# Side-chain swaps in a nanobody against a BFN domain protein

The target, a BFN domain-containing protein from Thermoprotei (possibly one domain of it): MVRYLKAELVGLLETVDSYGQVVGIMLIGAEEWGDKAVPIIIGAAETLSIKKGMGEIDFPRPLSHDLFIDILEALGATVEKVTIDALVSSTYTATVYIKDKDGKTHSFDARPSDAVALAVRVNAPIFIADNLEKYAEDLRKYIPPPSGKVTEE

The starting nanobody: QVQLVESGGGLVQAGGSLRLSCAASGFTDRIKLLAWFRRAPGKEREFVAAILRNFPFTFYTDSVKGRFTISRDHAKNTVSLQMNSLRPEDTAVYYCAAAHFLTSEAEKYNYWGQGTRVTVSA

Folding the sequences together gives this model.
Amino acid sequence: MVRYLKAELVGLLETVDSYGQVVGIMLIGAEEWGDKAVPIIIGAAETLSIKKGMGEIDFPRPLSHDLFIDILEALGATVEKVTIDALVSSTYTATVYIKDKDGKTHSFDARPSDAVALAVRVNAPIFIADNLEKYAEDLRKYIPPPSGKVTEE
Amino acid sequence: QVQLVESGGGLVQAGGSLRLSCAASGFTDRIKLLAWFRRAPGKEREFVAAILRNFPFTFYTDSVKGRFTISRDHAKNTVSLQMNSLRPEDTAVYYCAAAHFLTSEAEKYNYWGQGTRVTVSA
Repeated sequence: MVRYLKAELVGLLETVDSYGQVVGIMLIGAEEWGDKAVPIIIGAAETLSIKKGMGEIDFPRPLSHDLFIDILEALGATVEKVTIDALVSSTYTATVYIKDKDGKTHSFDARPSDAVALAVRVNAPIFIADNLEKYAEDLRKYIPPPSGKVTEE
Repeated sequence: QVQLVESGGGLVQAGGSLRLSCAASGFTDRIKLLAWFRRAPGKEREFVAAILRNFPFTFYTDSVKGRFTISRDHAKNTVSLQMNSLRPEDTAVYYCAAAHFLTSEAEKYNYWGQGTRVTVSA
């Protein structure tokens, strides 16, 4: 039986892949993992969406995840939680749990980026399978030396 | 809504110690990182130290490692900077800051306090 840990999105980085395209890296941490977090590569559109959901940017038009949340709310449904479940063939899998107006829970397979984009908009809890710790990396790998340059004039 | 208020600055002799505190209010669950920056006269803001809000992860600029310790009090929603073995070069206005994500880049921090002055005399 896979055990789940309470997790958080502790970092969201932008980088360029080998094809010159902007991609994001989600850093998913858990208290039990101390200084480590699982890095998950995501697309640029999903990175933008997560930034908007976190309040990092003010994007004037609704993104798809904003519309999704609006539709759920209009139907009396909520995002109950999301889970990051497994690494299968180099692809991380996630599940979005939706509670409908009658209190019934429905689960949907999702990309981790979409699951997190929904979760951050409504502050739904994020969980991660504990056996994914083997893919966790030291958070210091993702923080370049501090940009503390001093400019003398 | 989000407010950061620094305290604990002052005048101290080289080799001395000082503890800065930052009272935070109005935080949302999206704020994950608390940090200290400093600005010496005529210079740009420089990253000093940061701590994740909910995890025991900390990181420091090289010039303060082993001398400064960042910490937080979960119950009081405060972050502190213990500064030991102070040098005249540590003279600066120290700013408390908060961000949604792990970073050392000042432009990525969303919320800033007003600063508290630290002066280290020879």

The site includes target strand residues Glu8 to Leu12, a patch from Gly29 to Asp35, a helix end and loop around Met54 and Glu56, and a stretch from Leu139 to Pro146. Numbering runs sequentially along each chain, without an antibody scheme.

Every structure and outcome here is computed, and none comes from an assay. Each design applies swaps to the running best binder, initially the starting nanobody.

## 1. Lys32→Tyr + Phe101→Trp + Asn110→Arg

Binder Lys32 forms a salt bridge with target Glu8, Phe101 rests against target Leu9, Gly11, Leu12, Met54 and Glu56, and Asn110 hydrogen-bonds to that same Glu56. What's the verdict on these swaps?

Result: Unfavourable, with much weaker predicted binding. The binder cannot be placed reliably. A lost charge pair or crowding by tryptophan could contribute, but no swap can be singled out.

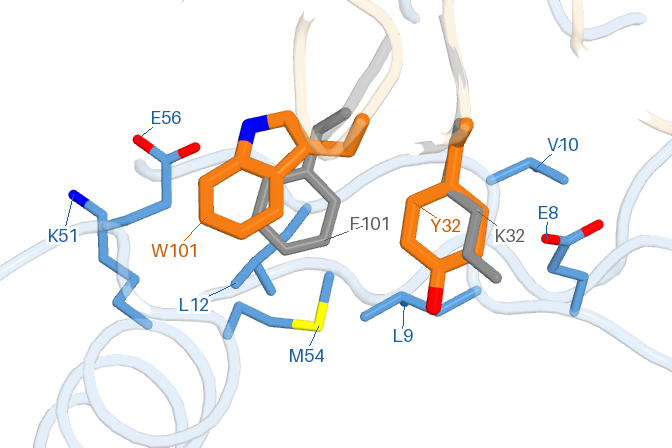
Phe101→Trp and Lys32→Tyr, old side chains gray and new ones orange, with target residues including Glu8, Leu12 and Met54 in blue. In every panel, a dashed line is a polar contact in that particular model; the text follows the consensus of the predictions, so the two can differ.

## 2. Arg30→Tyr + Thr58→Val

Arg30 in CDR1 touches target Met54, and Thr58 in CDR2 makes a backbone hydrogen bond to target Arg140. Is this variant affinity-enhancing, affinity-reducing or neutral?

Result: Affinity-reducing, as modelled. Tyr30 keeps its packing and bonds to the target backbone at Gly53 and Val120, and binder Glu105 reaches target Pro144. Val58, however, only grazes Arg140, a loss that may outweigh those gains.

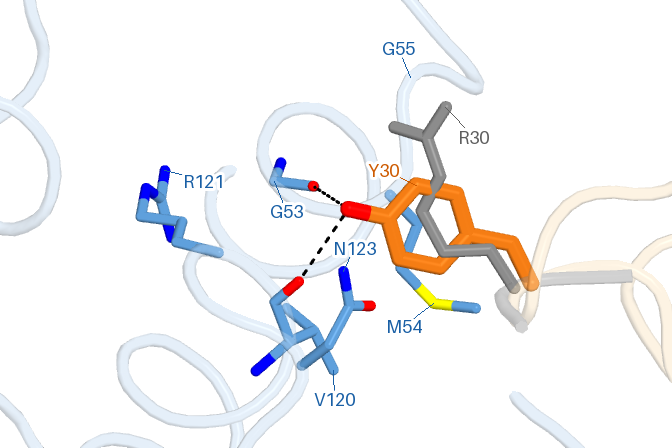
Arg30→Tyr beside target Gly53, Met54 and Val120.

## 3. Asp29→Tyr + Asn54→Val

Asp29 in CDR1 hardly reaches target Asn123, while Asn54 in CDR2 hydrogen-bonds to target Glu8. Does this variant improve binding?

Result: No, a large predicted regression. No dependable arrangement of the complex emerges. Valine's side chain cannot hydrogen-bond, but the bulky tyrosine could equally be responsible.

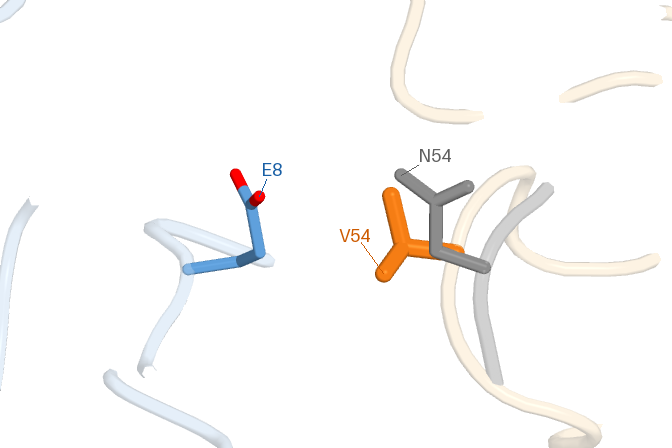
Asn54→Val beside target Glu8.

## 4. Arg30→Lys

Binder Arg30 lies against target Met54. How would lysine change the interaction?

Result: It is predicted to strengthen it, and this becomes the running best. Lys30 retains the packing and adds a hydrogen bond to the backbone of target Val120. The shorter cation may fit better among these helices, though a similar bond did not rescue design 2.

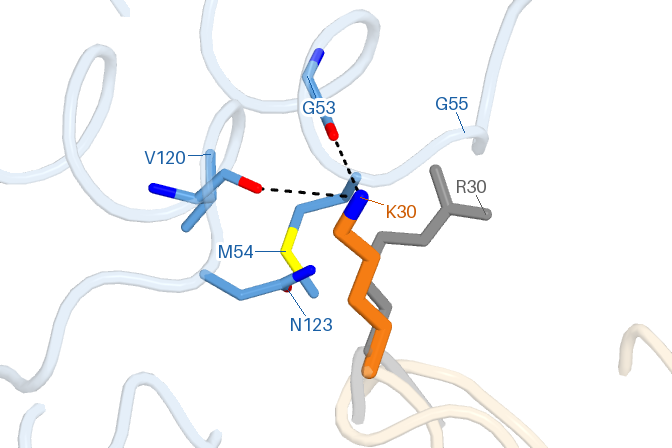
Arg30→Lys with target Gly53, Met54 and Val120.

## 5. Thr58→Asp + Asn110→Lys

Binder Thr58 bonds through its backbone to target Arg140, and Asn110 in CDR3 bonds to target Glu56. What's the verdict on this pair?

Result: Favourable: predicted binding improves, and both swaps carry forward. Asp58 keeps the backbone bond, Lys110 bonds to the backbone of target Gly55, and binder His100 loses its hydrogen bond to target Glu56. The new charges may complement target Arg140 and Glu56, although neither forms a salt bridge.

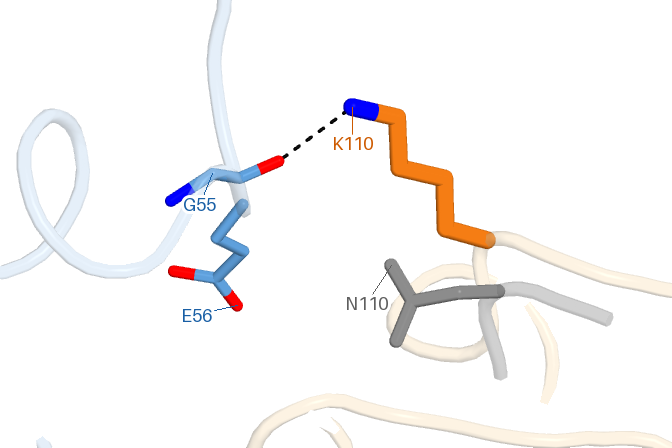
Asn110→Lys near target Gly55 and Glu56.

## 6. Lys30→Arg + His100→Arg

Binder Lys30 now bonds to the target backbone at Gly53 and Val120. His100 in CDR3 bonds to the backbone of target Met54 and lies along Met54 to Glu56. Do these swaps enhance affinity, reduce it or leave it alone?

Result: They sharply reduce predicted affinity. Both arginines keep those bonds, but Arg100 loses contact with target Glu56. Undoing design 4 probably accounts for part of the drop.

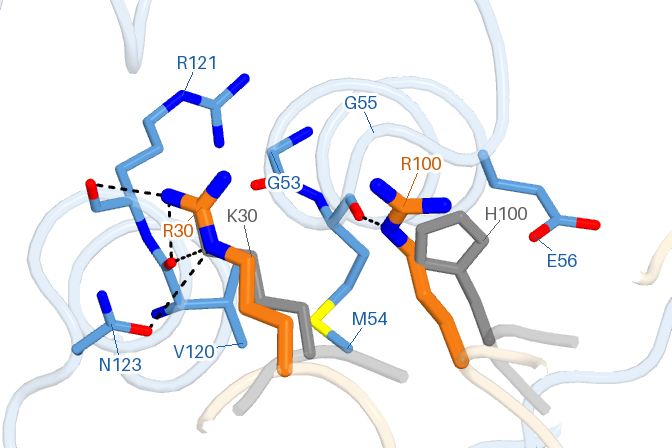
Lys30→Arg and His100→Arg around target Met54, Glu56 and Val120.

## 7. Asp58→Ser + Phe59→Leu

In CDR2, Asp58 holds the backbone bond to target Arg140, and Phe59 leans on target Ile143. Is this variant an improvement?

Result: No, a predicted regression. Ser58 keeps the bond, Leu59 shifts to target Pro145, and binder Ser104 meets target Pro146. Binder Asn54 and Phe57 lose packing against target Glu8 and Ile143, respectively. The missing charge or poorer cover of Ile143 could be responsible.

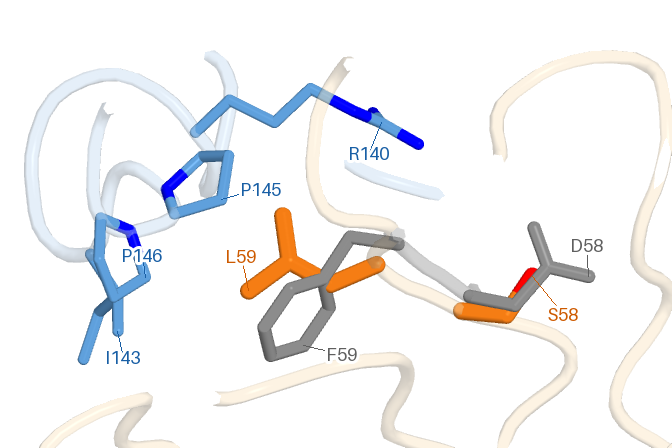
Phe59→Leu and Asp58→Ser with target Arg140, Ile143 and Pro145.

## 8. His100→Arg

Binder His100 lies along target Met54, Gly55 and Glu56. How would this swap alone change the interaction?

Result: It would weaken it, by prediction. Arg100 still bonds to the backbone of target Met54 but no longer packs against that residue. A compact ring may suit this turn better than a long, flexible chain.

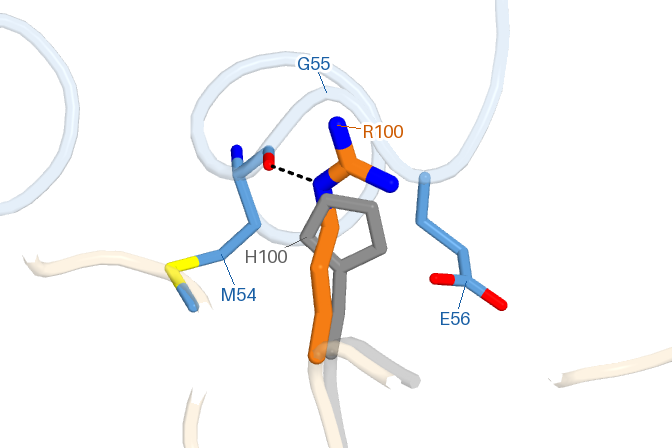
His100→Arg beside target Met54, Gly55 and Glu56.

## 9. Phe55→Tyr

Phe55 in CDR2 nestles among target Glu8, Val10, Gly29, Ala30 and Glu31. What's the verdict on adding a hydroxyl?

Result: Unfavourable, with weaker computed binding. Tyr55 bonds to the target backbone at Ala30, Gly34 and Lys36, but both it and binder Asn54 lose touch with target Glu8. Accommodating the hydroxyl may displace the loop, costing more than the new bonds repay.

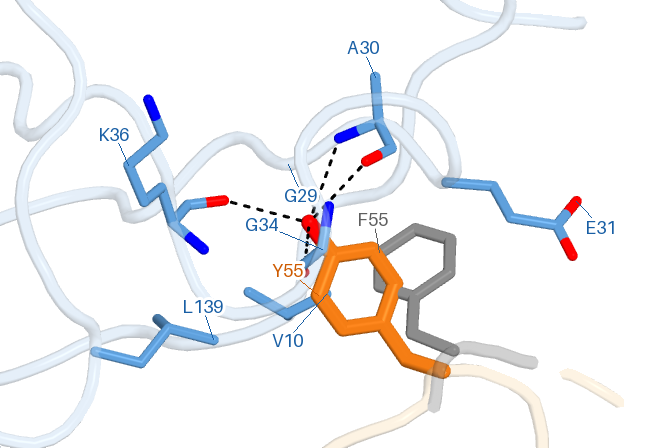
Phe55→Tyr among target Val10, Ala30, Gly34 and Lys36.

## 10. Lys32→His

Lys32 in CDR1 pairs its charge with target Glu8. Is histidine affinity-enhancing, affinity-reducing or neutral?

Result: Strongly affinity-reducing in the prediction. His32 hydrogen-bonds to target Glu8 and the Leu9 backbone, but the salt bridge disappears and binder His100 leaves target Gly55. Histidine is mostly uncharged at neutral pH, which suggests that charge matters here.

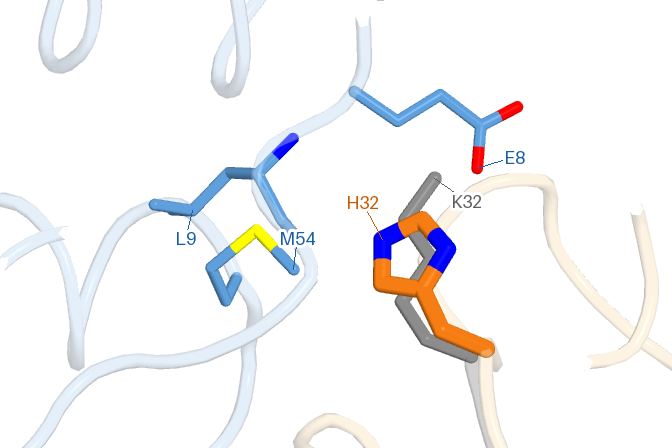
Lys32→His with target Glu8, Leu9 and Met54.

## 11. Phe55→Leu + Phe59→Leu + Ser104→Ala

Binder Phe55 fills the patch around target Val10 and Ala30, Phe59 touches target Ile143, and Ser104 in CDR3 bonds to the backbone of target Pro144. Do smaller side chains improve binding?

Result: Yes, a predicted improvement, and all three swaps join the running best. Both leucines preserve the rings' contacts, and Ala104 rests on target Pro146. Binder Lys32 and Pro56 gain packing against target Met54 and Glu31, respectively, while binder Asn54 loses its hydrogen bond to target Glu8. Less bulk may let the loops settle closer, but no single swap can take the credit.

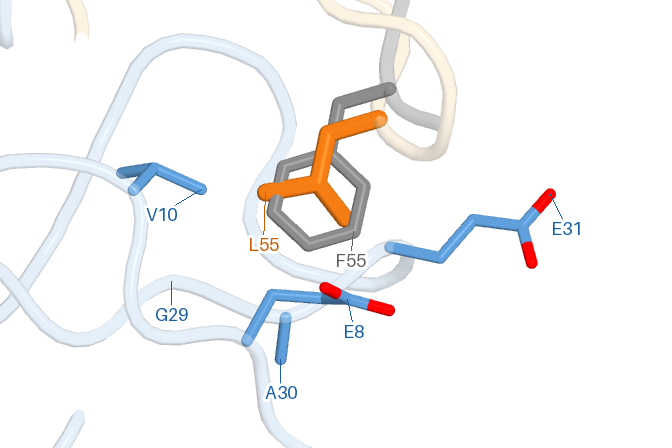
Phe55→Leu among target Glu8, Val10, Ala30 and Glu31.

## 12. Phe57→Ile + Phe101→Met

Phe57 in CDR2 touches target Asp35, Leu139, Arg140 and Ile143. Phe101 in CDR3 spans from the target strand to Met54 and Glu56. How would replacing both rings change the interaction?

Result: It is expected to weaken it greatly. Ile57 keeps only target Leu139, while Met101 retains most of the ring's partners. Binder Lys30, Leu55 and Leu59 also lose contacts, despite gains at His100 and Lys110. The rings may help seat the whole binder.

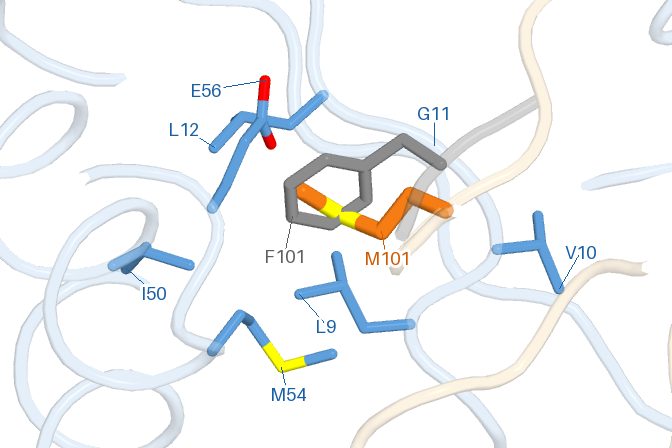
Phe101→Met with target Leu9, Leu12 and Met54.

## 13. Lys30→Asn + Leu102→Ile

Binder Lys30 bonds to the target backbone at Gly53 and Val120. Leu102 in CDR3 pairs backbone to backbone with target Val10 and touches target Leu139 and Ile143. What's the verdict?

Result: Neutral. Predicted binding is about the same, and the running best stays. The hydrogen bonds survive, though Ile102 loses Leu139. Asparagine can donate bonds as lysine does, and backbone pairing needs no particular side chain, which may explain the tolerance.

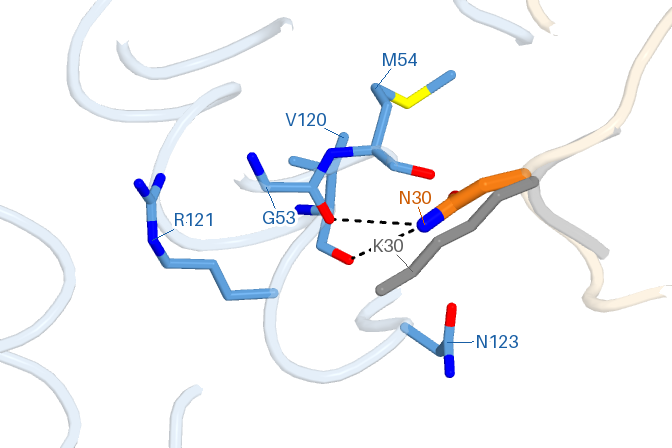
Lys30→Asn near target Gly53, Met54 and Val120.

## 14. Asn54→Asp + Asp58→Arg + Ala104→Arg

Binder Asn54 touches target Glu8, Asp58 bonds to target Arg140, and Ala104 meets target Pro146. How would you classify this variant's effect on affinity?

Result: Neutral, as computed, so nothing carries forward. Asp54 puts a like charge near Glu8, Arg58 keeps the backbone bond, and Arg104 bonds to the target backbone at Ile143 and Pro144. Gains and penalties may cancel, or charge at binder position 58 may matter little.

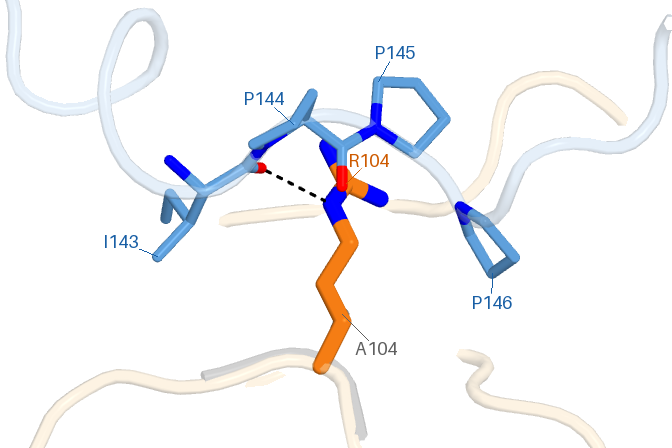
Ala104→Arg along target Ile143 to Pro146.

## 15. Phe57→Gln

Binder Phe57 bridges target Asp35 and the Leu139, Arg140 and Ile143 cluster. Does glutamine improve binding?

Result: No, predicted binding falls steeply. Gln57 bonds to the backbone of target Gly34 but keeps only Leu139 of its former partners, and binder Asn54 and Leu55 lose packing too. A polar side chain apparently cannot replace the ring's broad nonpolar surface.

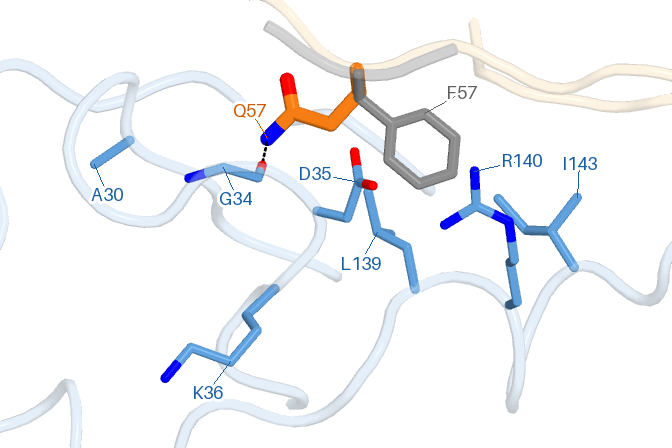
Phe57→Gln with target Gly34, Asp35, Leu139 and Ile143.

## 16. Pro56→Glu + His100→Arg

Pro56 in CDR2 rests on target Glu31. Binder His100 bonds to the backbone of target Met54 and touches target Gly55 and Glu56. How would these swaps change the interaction?

Result: They would greatly weaken the modelled interaction. Arg100 keeps those contacts, but the new glutamate sits near target Glu31, and binder Lys32 leaves target Met54. Repulsion or lost proline rigidity may add to the arginine penalty seen in design 8.

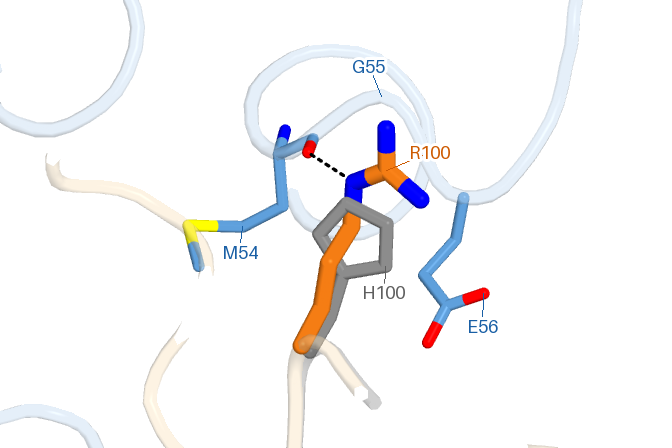
His100→Arg against target Met54, Gly55 and Glu56.

## 17. Leu55→Ile

Binder Leu55 touches target Glu8, Val10 and Gly29 to Glu31. What's the verdict on its isomer?

Result: Neutral. Predicted binding is essentially unchanged, and leucine stays. Ile55 touches only target Glu8 and Ala30, so the contacts do not explain the tie.

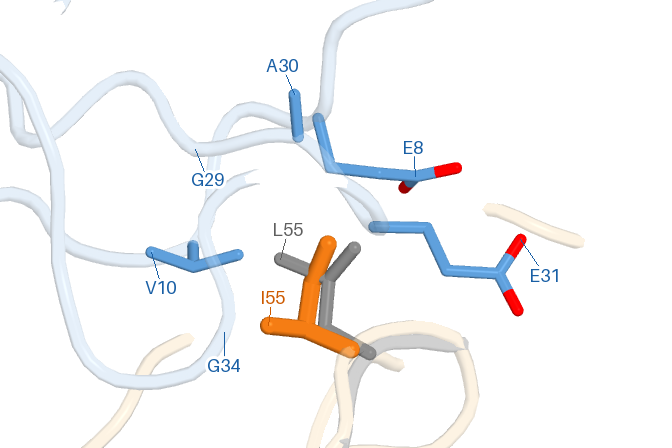
Leu55→Ile with target Glu8, Val10 and Ala30.

## The overall best

Design 11 ranks highest and is predicted to bind far better than the start. It carries Arg30→Lys + Phe55→Leu + Thr58→Asp + Phe59→Leu + Ser104→Ala + Asn110→Lys.

Its sequence: QVQLVESGGGLVQAGGSLRLSCAASGFTDKIKLLAWFRRAPGKEREFVAAILRNLPFDLYTDSVKGRFTISRDHAKNTVSLQMNSLRPEDTAVYYCAAAHFLTAEAEKYKYWGQGTRVTVSA

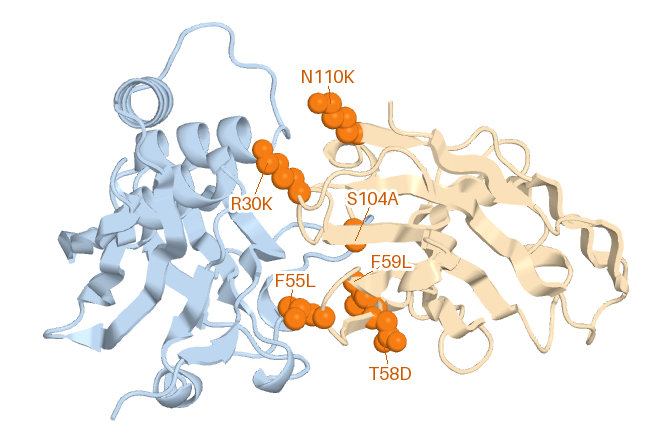
The final complex, target pale blue and binder pale orange, with side chains that differ from the start as orange spheres.

## What this target wants

The predictions favour a nonpolar core of binder Phe57, Phe101 and Leu102, covering the target strand and the Leu139 and Ile143 patch. The case for a ring is clearest at 57, since Phe101 never changes alone. Binder positions 55 and 102 accept leucine or isoleucine, and Leu55, Leu59 and Ala104 are favoured as a group.

Around that core, the predictions prefer binder Lys32 paired with target Glu8, a compact His100 against the target turn after Met54, and lysine or asparagine at 30 to bond to the target backbone. Binder Asp58 and Lys110 help as a pair.

Swaps to avoid in the binder include histidine at 32, tyrosine at 55, glutamine at 57, arginine at 100 and probably an acid at 56. In these models, extra hydrogen bonds are a poor trade for a salt bridge or well-seated packing.